# Recognizing the mixed surface of a ClpX-type zinc-binding domain

The site on the ClpX-type ZB domain-containing protein from a Phycisphaerales bacterium posed a problem of mixed chemistry. Aromatic side chains and an open strand edge lay between an acidic N-terminal loop and a helix bearing both methionines and charged residues. A binder had to cover nonpolar surface while accommodating the polar groups beside it.

Target sequence: MHDETSTGNDFFRCDFCLRGWREELPMVEGHKGSLICMECLTDACREVVIQRAGIAHEEITACTLCLQHRESQYWQRADYDHDAPGAPDLAQAQLSPAAICEQCIIQCAGMMEKDPDTNWVRPG

Starting 80-residue minibinder: MSEAEKELLEILEEFKKNGSVEYEKDINGKKIYFILDKPNKPVLGVMKSIEGLLRLIGAYKVKSYDEFKKIFLEVVKKYQ

Computed backbone of the complex, before any changes:
């Protein structure tokens, strides 16, 4: 997301974990400035694609990245690391309602695997 | 004035006019995007296109033309 309240590098935040962009934390942009970071993408791949333990689509209004409601599993960040680099202030740290559909997880994973500038490895 | 300086001034003119700008540049067959926002405290995002998606490759506070120029030229050099 584009954090309009930020006055610094944290203008670009992951919609899921709310961490601001940093060089060691690559992010993929979807529609309307939506962002998923490398670490959230790894967890989304593991939980939805590998473990099949995602959220039923009936519980989700729309995918944050593609803005569509697909009839597949979704992923949301269930826990939050307040000490992670780029994490927002503790008083503002709340679970994001952002959800990513399985199709976007697979598309983002495919893109990240092909980016020669990252060290990202798809889980599984 | 160099072609790069003309390009940078055009980007900044659009930024001043609209309060934000997304500038696409093709570098050696790669699409690179320069996004400026927040005209009172400017931020620059740099993205590259891969497989029809955008990967955020840089985010910077930019306080001056010289800072923007430095980042712009470094990105251009990296992807030549």
């Amino acid at each position: 997301m584009h954090d309009e309240t930020s006055t610094g590098n944290d203008f670009f935040r992951c919609d899921f974990c709310l961490r601001g962009w940093r060089e060691e934390l690559p992010m993929v942009e979807g529609h309307k400035g939506s962002l998923i970071c490398m670490e959230c993408l790894t967890d989304a791949c593991r939980e939805v694609v590998i473990q099949r333990a995602g959220i039923a689509h009936e519980e989700i209004t729309a995918c944050t990245l593609c803005l569509q409601h697909r009839e597949s599993q979704y992923w949301q960040r269930a826990d939050y690391d307040h000490d992670a680099p780029g994490a927002p202030d503790l008083a503002q740290a709340q679970l994001s309602p952002a959800a990513i559909c399985e199709q976007c997880i697979i598309q983002c994973a495919g893109m990240m695997e092909k980016d020669p500038d990252t060290n990202w490895v798809r889980p599984g | 004035m160099s072609e790069a300086e003309k390009e940078l001034l055009e980007i900044l003119e659009e930024f001043k006019k609209n309060g934000s700008v997304e500038y696409e540049k093709d570098i050696n067959g790669k699409k690179i995007y320069f996004i400026l926002d927040k005209p009172n405290k400017p931020v620059l995002g740099v993205m590259k296109s891969i497989e029809g998606l955008l990967r955020l490759i840089g985010a910077y506070k930019v306080k001056s033309y010289d800072e923007f120029k430095k980042i712009f030229l470094e990105v251009v050099k990296k992807y030549q």

All structures and binding outcomes described here were computational estimates, and none was measured.

In the starting model, binder Leu54 and Leu56, on the fourth strand, paired through their backbones with target Glu29 and Met27. Each variant was made from the working design, the best one so far, and compared with it.

## The paired strand and the neighboring loop

The changes L56A and A59M, both on the fourth strand, reduced predicted binding. Ala56 kept the backbone hydrogen bonds but gave up leucine's packing against target Trp21, while Met59 reached additionally to target Asn9 and Phe11. The wider reach of methionine apparently did not make up for poorer coverage of the indole ring.

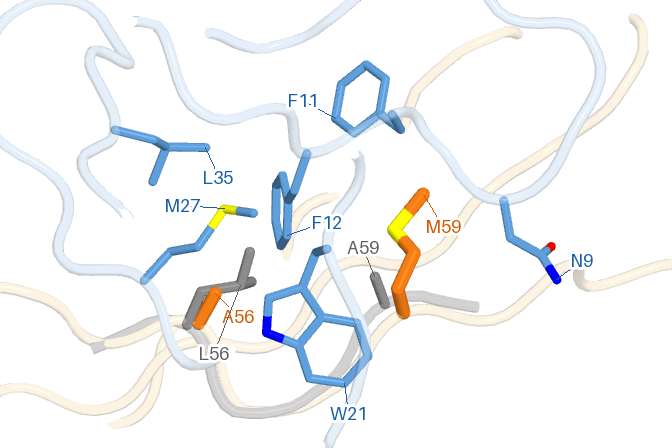
L56A and A59M near target Phe11, Phe12 and Trp21, with old side chains in gray, new ones in orange and target residues in blue. Only one of the repeated predictions is pictured each time, with dashes for its possible hydrogen bonds; only those that persist from model to model count as bonds in the text.

With K38E and L56D, computed binding went down sharply. The binder's loop residue Lys38 had hydrogen-bonded to the backbone of target Glu4 and Ser6 and rested against Phe11. Glu38 lost these contacts and sat near the like charge of Glu4, while Asp56 stopped covering target Trp21 and lay near Glu29. Repulsion at either place could have contributed.

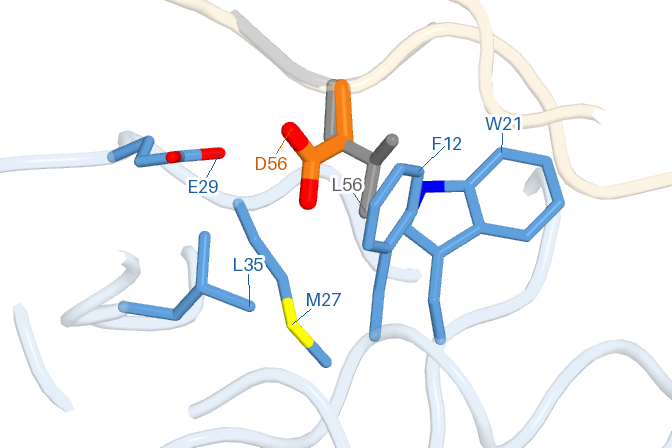
L56D beside target Phe12, Trp21 and Glu29.

K38D with L53N was predicted to be strongly deleterious. Asp38 again replaced the lysine's hydrogen bonds with a negative charge near target Glu4. On the fourth strand, Leu53 had nestled among target Val28, Gln107, Cys108 and Met111, whereas asparagine touched only Met111. A polar amide probably suited this largely nonpolar recess poorly.

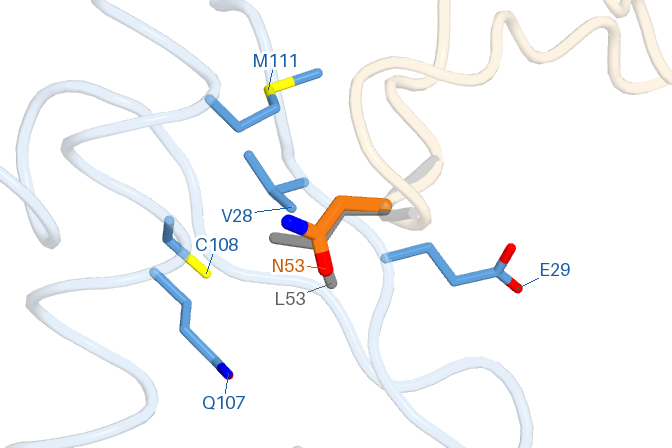
L53N among target Val28, Gln107, Cys108 and Met111.

K41P and F68L left predicted binding essentially unchanged, and were not kept. Proline removed the contact between the binder's loop residue Lys41 and target Thr7, while position 68, in the second helix, had no lasting target contact with either side chain. New contacts from binder Pro39 and Val43 to target Phe11 and Phe12 may have offset losses in the loop.

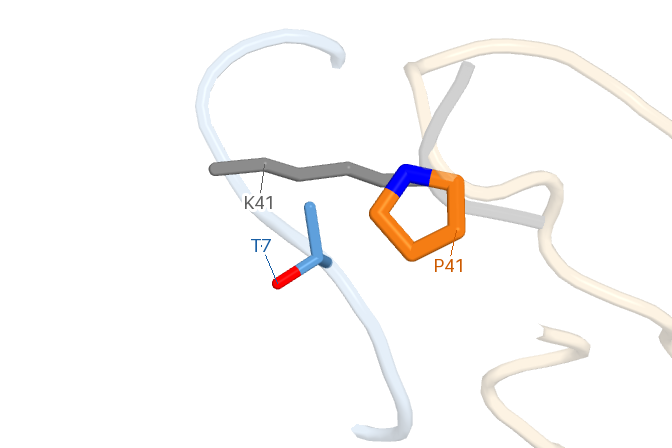
K41P near target Thr7.

The fourth-strand pair I57L and K61L was predicted to weaken binding. Either isomer at position 57 merely grazed target Trp21. Lys61 had lain against target Gly8 and made a backbone hydrogen bond to Asn9, and Leu61 exchanged both for contact with Thr7, suggesting that the cost arose at this end of the strand.

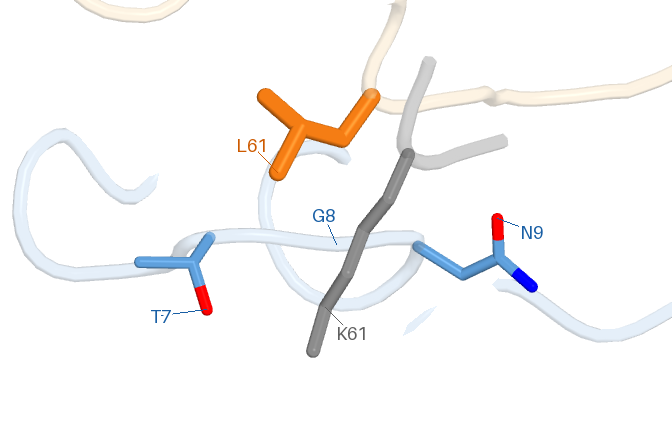
K61L beside target Thr7, Gly8 and Asn9.

Predicted binding was greatly reduced by K38L and K48G. Lys48, on the binder's third strand, had formed salt bridges with Asp115 and Asp117 of the target helix. Neither Gly48 nor Leu38 held a persistent target contact, so the variant lost polar attachments to both the helix and the N-terminal loop.

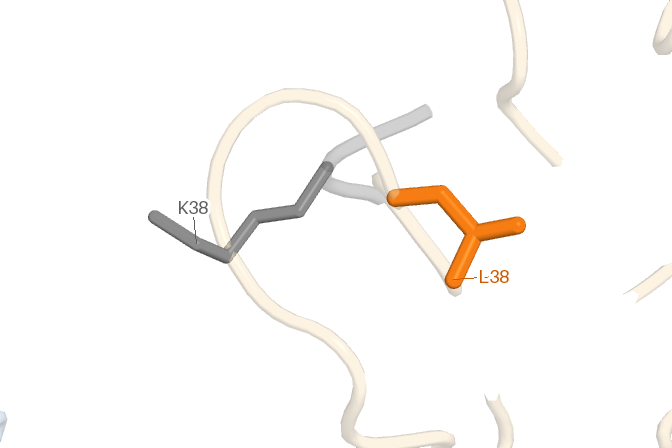
K38L, with the old binder superimposed on the new pose and no target residue close enough to draw.

Computed binding fell steeply with L56K and I57M. The binder adopted a different pose, in which Lys56 still touched target Trp21 but had lost Phe12 and the backbone hydrogen bonds to Trp21 and Met27. Met57 made no lasting contact. A charge on the aromatic patch may have disfavored the original arrangement.

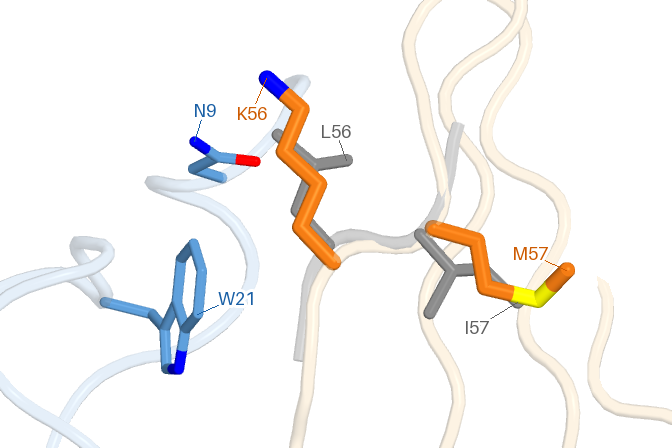
L56K and I57M near target Asn9 and Trp21, with the old binder superimposed on the new pose.

## The helix face and the aromatic patch

L44F together with E51A was predicted to be deleterious. Glu51, in the turn between the binder's third and fourth strands, had formed a salt bridge with target Lys114, and alanine offered only a contact with Met111. Phe44 lost even leucine's glancing contact with target Phe12, and binder Tyr79 lost its hydrogen bond to Asp117. The missing polar interactions were a plausible cause.

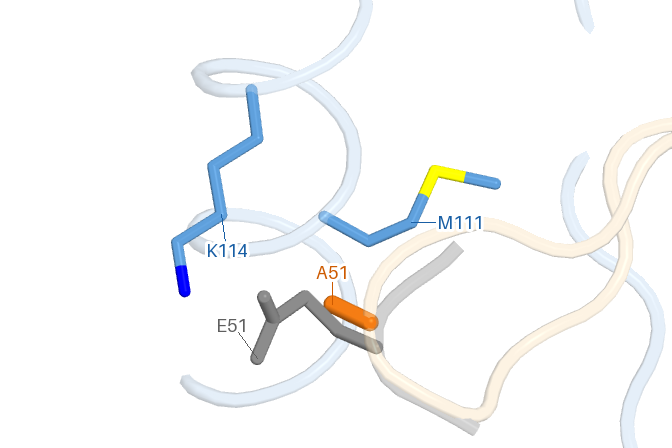
E51A near target Met111 and Lys114.

K41Y and G45I lowered computed binding substantially. Ile45, on the third strand, pressed against target Phe12, which glycine had scarcely reached, but Tyr41 left target Thr7. Binder Ala59 also parted from Trp21, and Lys38 from the Glu4 backbone. The added bulk may have displaced its neighbors from the target.

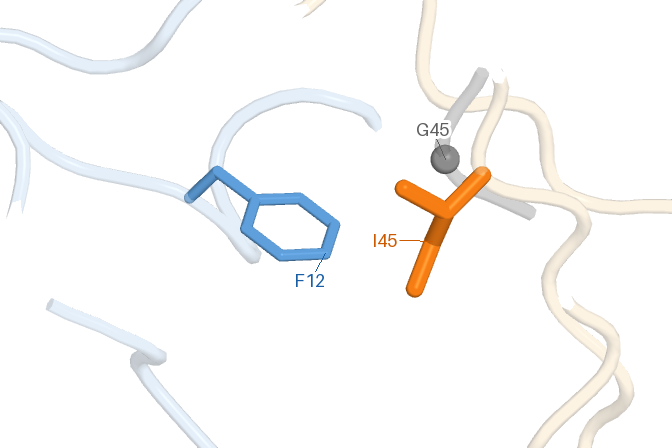
G45I next to target Phe12.

A variant carrying L56F and K61Y was predicted to bind much more weakly. Phe56 kept leucine's contacts and extended to target Met27 and Leu35, while Tyr61 traded Gly8 and Asn9 for Thr7. Binder Leu53 lost touch with target Cys108. These modest shifts did not readily explain so large a loss.

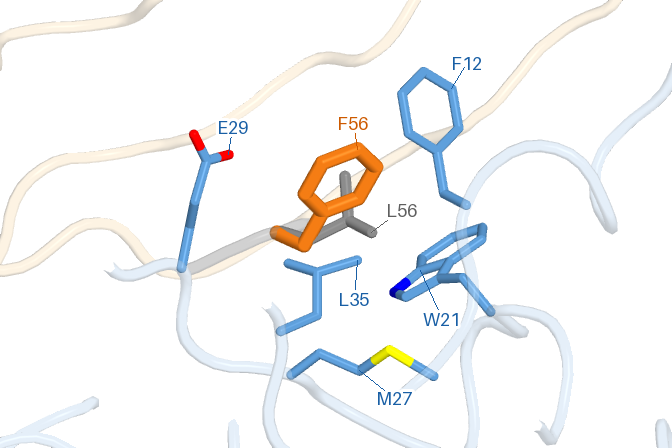
L56F among target Phe12, Trp21, Met27 and Leu35.

R55H and G58Y, both on the fourth strand, severely reduced predicted binding. Arg55 had lain across target Met111 and paired with Asp115, and Gly58 had just brushed Trp21. The variant could not be placed reliably, so its contacts were unknown. A lost salt bridge and crowding by tyrosine were both possible.

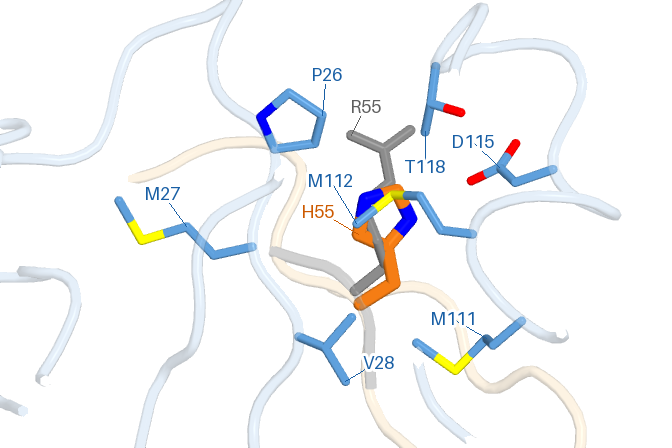
R55H with target Met111, Asp115 and neighboring residues.

The combination of R55L and L56K was also predicted to weaken binding greatly. Leu55 touched target Pro26, Met111, Met112 and Asp115 but could not form arginine's salt bridge. Lys56 this time preserved the strand pairing and gained a salt bridge to target Glu29. That gain perhaps failed to repay the lost ion pair and the cost of desolvating lysine beside aromatic rings.

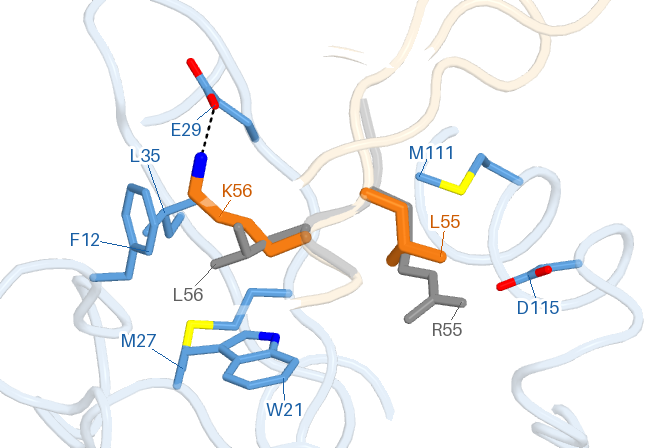
R55L and L56K with target Phe12, Trp21, Glu29, Met111 and Asp115.

## The third strand and its surroundings

With M47W and K61E, computed binding went up, and this variant became the working design. Met47 had contacted only target Glu29, whereas the broad indole of Trp47 spanned Phe12, Glu29 and Leu35. Glu61 hydrogen-bonded to target Thr7 in place of the Gly8 and Asn9 contacts. Greater nonpolar burial and the new hydrogen bond were both plausible benefits, but their shares could not be separated.

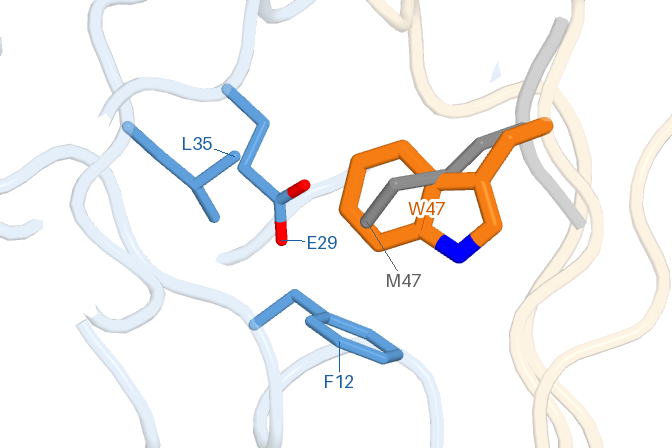
M47W beside target Phe12, Glu29 and Leu35.

I50D and the reversion E61K sent computed binding far down. Ile50, on the third strand, had rested against target Met111 and Asp115. Aspartate kept only Met111, and neighboring binder Glu51 lost its packing against target Lys114. Lys61 lacked the hydrogen bond to Thr7. A carboxylate was probably a poor match for a helix face bearing methionine and aspartates.

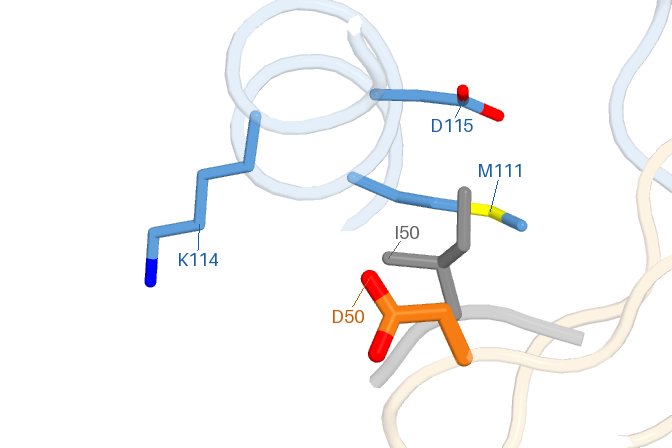
I50D near target Met111, Lys114 and Asp115.

W47Y and K48P were predicted to be highly deleterious. Tyr47 hydrogen-bonded to target Glu29 but no longer covered Phe12 or Leu35, and Pro48 abandoned the salt bridges to Asp115 and Asp117. Because proline lacks a backbone amide hydrogen, it may also have disturbed the binder's strand.

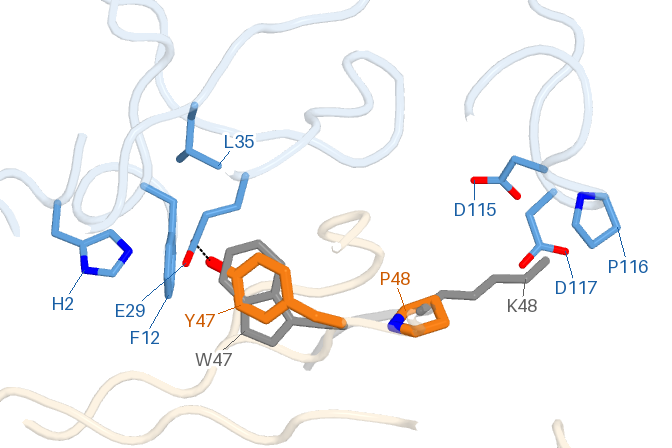
W47Y and K48P with target Phe12, Glu29, Leu35, Asp115 and Asp117.

Predicted binding was reduced when W47K accompanied E61K. Lys47 formed a salt bridge with target Glu29 but relinquished Phe12 and Leu35, and Lys61 again lacked the hydrogen bond to Thr7. The new ion pair seemed to be worth less than the interactions given up at the two positions.

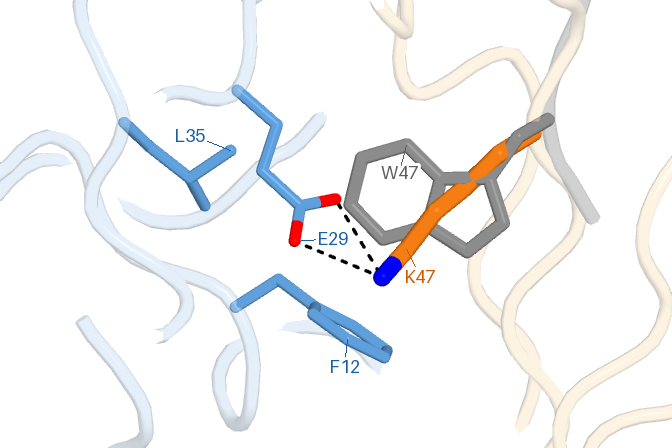
W47K beside target Phe12, Glu29 and Leu35.

## The charged rim and the central strand

K48H with L56F markedly weakened predicted binding. His48, shorter than lysine and usually neutral, touched target Pro116 instead of bridging to the two aspartates. Phe56 still lay against target Phe12 and Trp21 but lost the backbone hydrogen bond to Trp21. Both charge pairing and strand fit may have suffered.

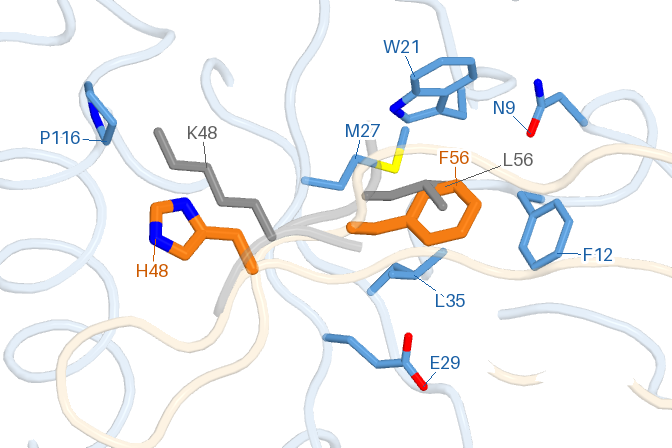
L56F and K48H with target Phe12, Trp21, Met27 and Pro116.

For E51Y and L56W, computed binding dropped steeply. No dependable model of the complex emerged, so new contacts could not be assigned. Tyrosine removed the charge that had paired with target Lys114, and tryptophan may have been too large for leucine's place beside Phe12 and Trp21.

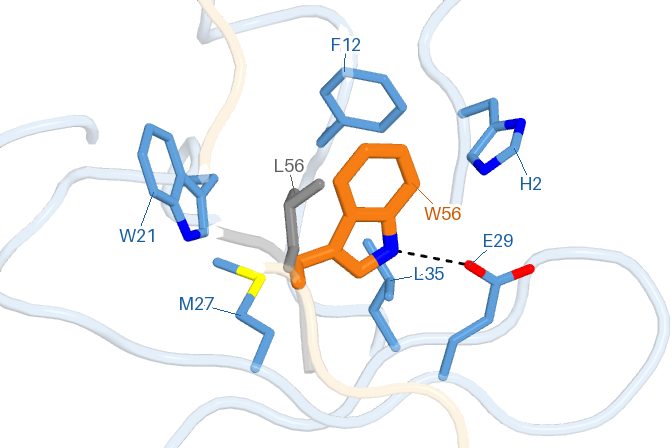
L56W with target Phe12, Trp21 and Met27.

K38R and L54K were predicted to strengthen binding, and both were kept. In the working design, Lys38 had formed a salt bridge with target Glu4 and touched Phe11. Arginine retained both and added hydrogen bonds to Thr7 and the backbone of Glu4 and Ser6, as suited a guanidinium group with several donors. Lys54 preserved the backbone pairing with target Glu29, whose charge it may also have complemented. Elsewhere, binder Arg55 gained a salt bridge to Asp117, while Glu61 lost its hydrogen bond to Thr7. Neither change was tested alone.

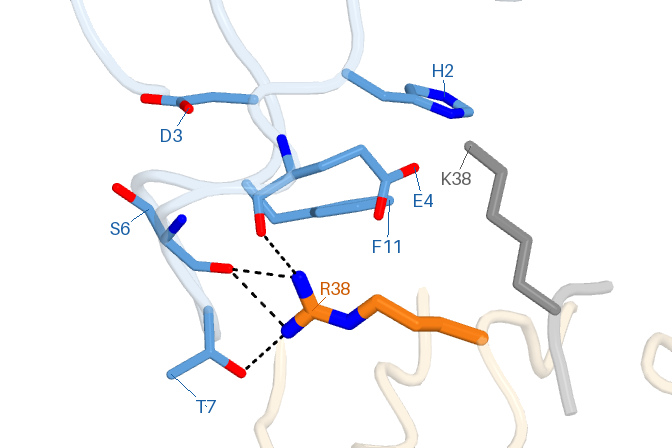
K38R beside target Glu4, Ser6, Thr7 and Phe11.

## The interface as a whole

The best design overall carried K38R, M47W, L54K and K61E, and its predicted binding was greatly improved over the start, with a confidently modelled interface.

Final sequence: MSEAEKELLEILEEFKKNGSVEYEKDINGKKIYFILDRPNKPVLGVWKSIEGLKRLIGAYEVKSYDEFKKIFLEVVKKYQ

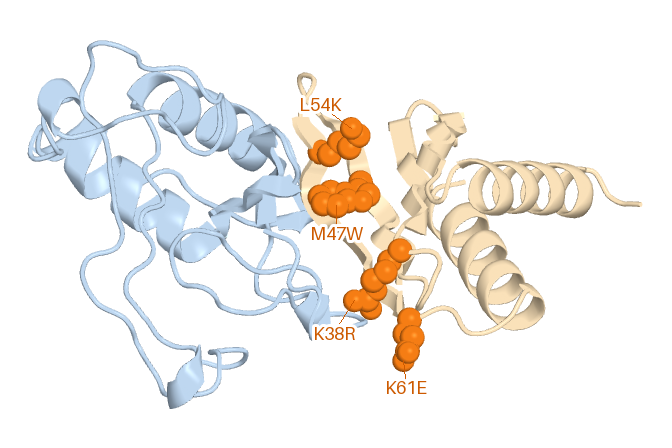
The whole final complex, with the target in pale blue, the binder in pale orange and side chains that differ from the start as orange spheres.

The predictions favored a binder strand paired through positions 54 and 56 with target Glu29 and Met27, surrounded by well-fitted nonpolar side chains. Binder Leu56 and Ala59 covered target Phe12 and Trp21, Leu53 and Ile50 met the helix around Met111, and a large aromatic at 47 reached Phe12 and Leu35. Every variant that replaced Leu56 fared worse, although each carried a second change.

Around this center, the predictions favored complementary charges: binder Arg38 at target Glu4, Lys48 and Arg55 at target Asp115 and Asp117, and Glu51 at target Lys114. Glutamate was retained at 61, beside target Thr7, though its own contribution remained uncertain.

With the caution that all changes came in pairs, the features to avoid were acids at binder positions 38, 50 and 56, a polar residue at 53, bulk in place of Gly45 or Gly58, and loss of the salt bridges to the target helix. Extra contacts seldom raised computed binding when they came at the expense of this nonpolar center or its charged rim.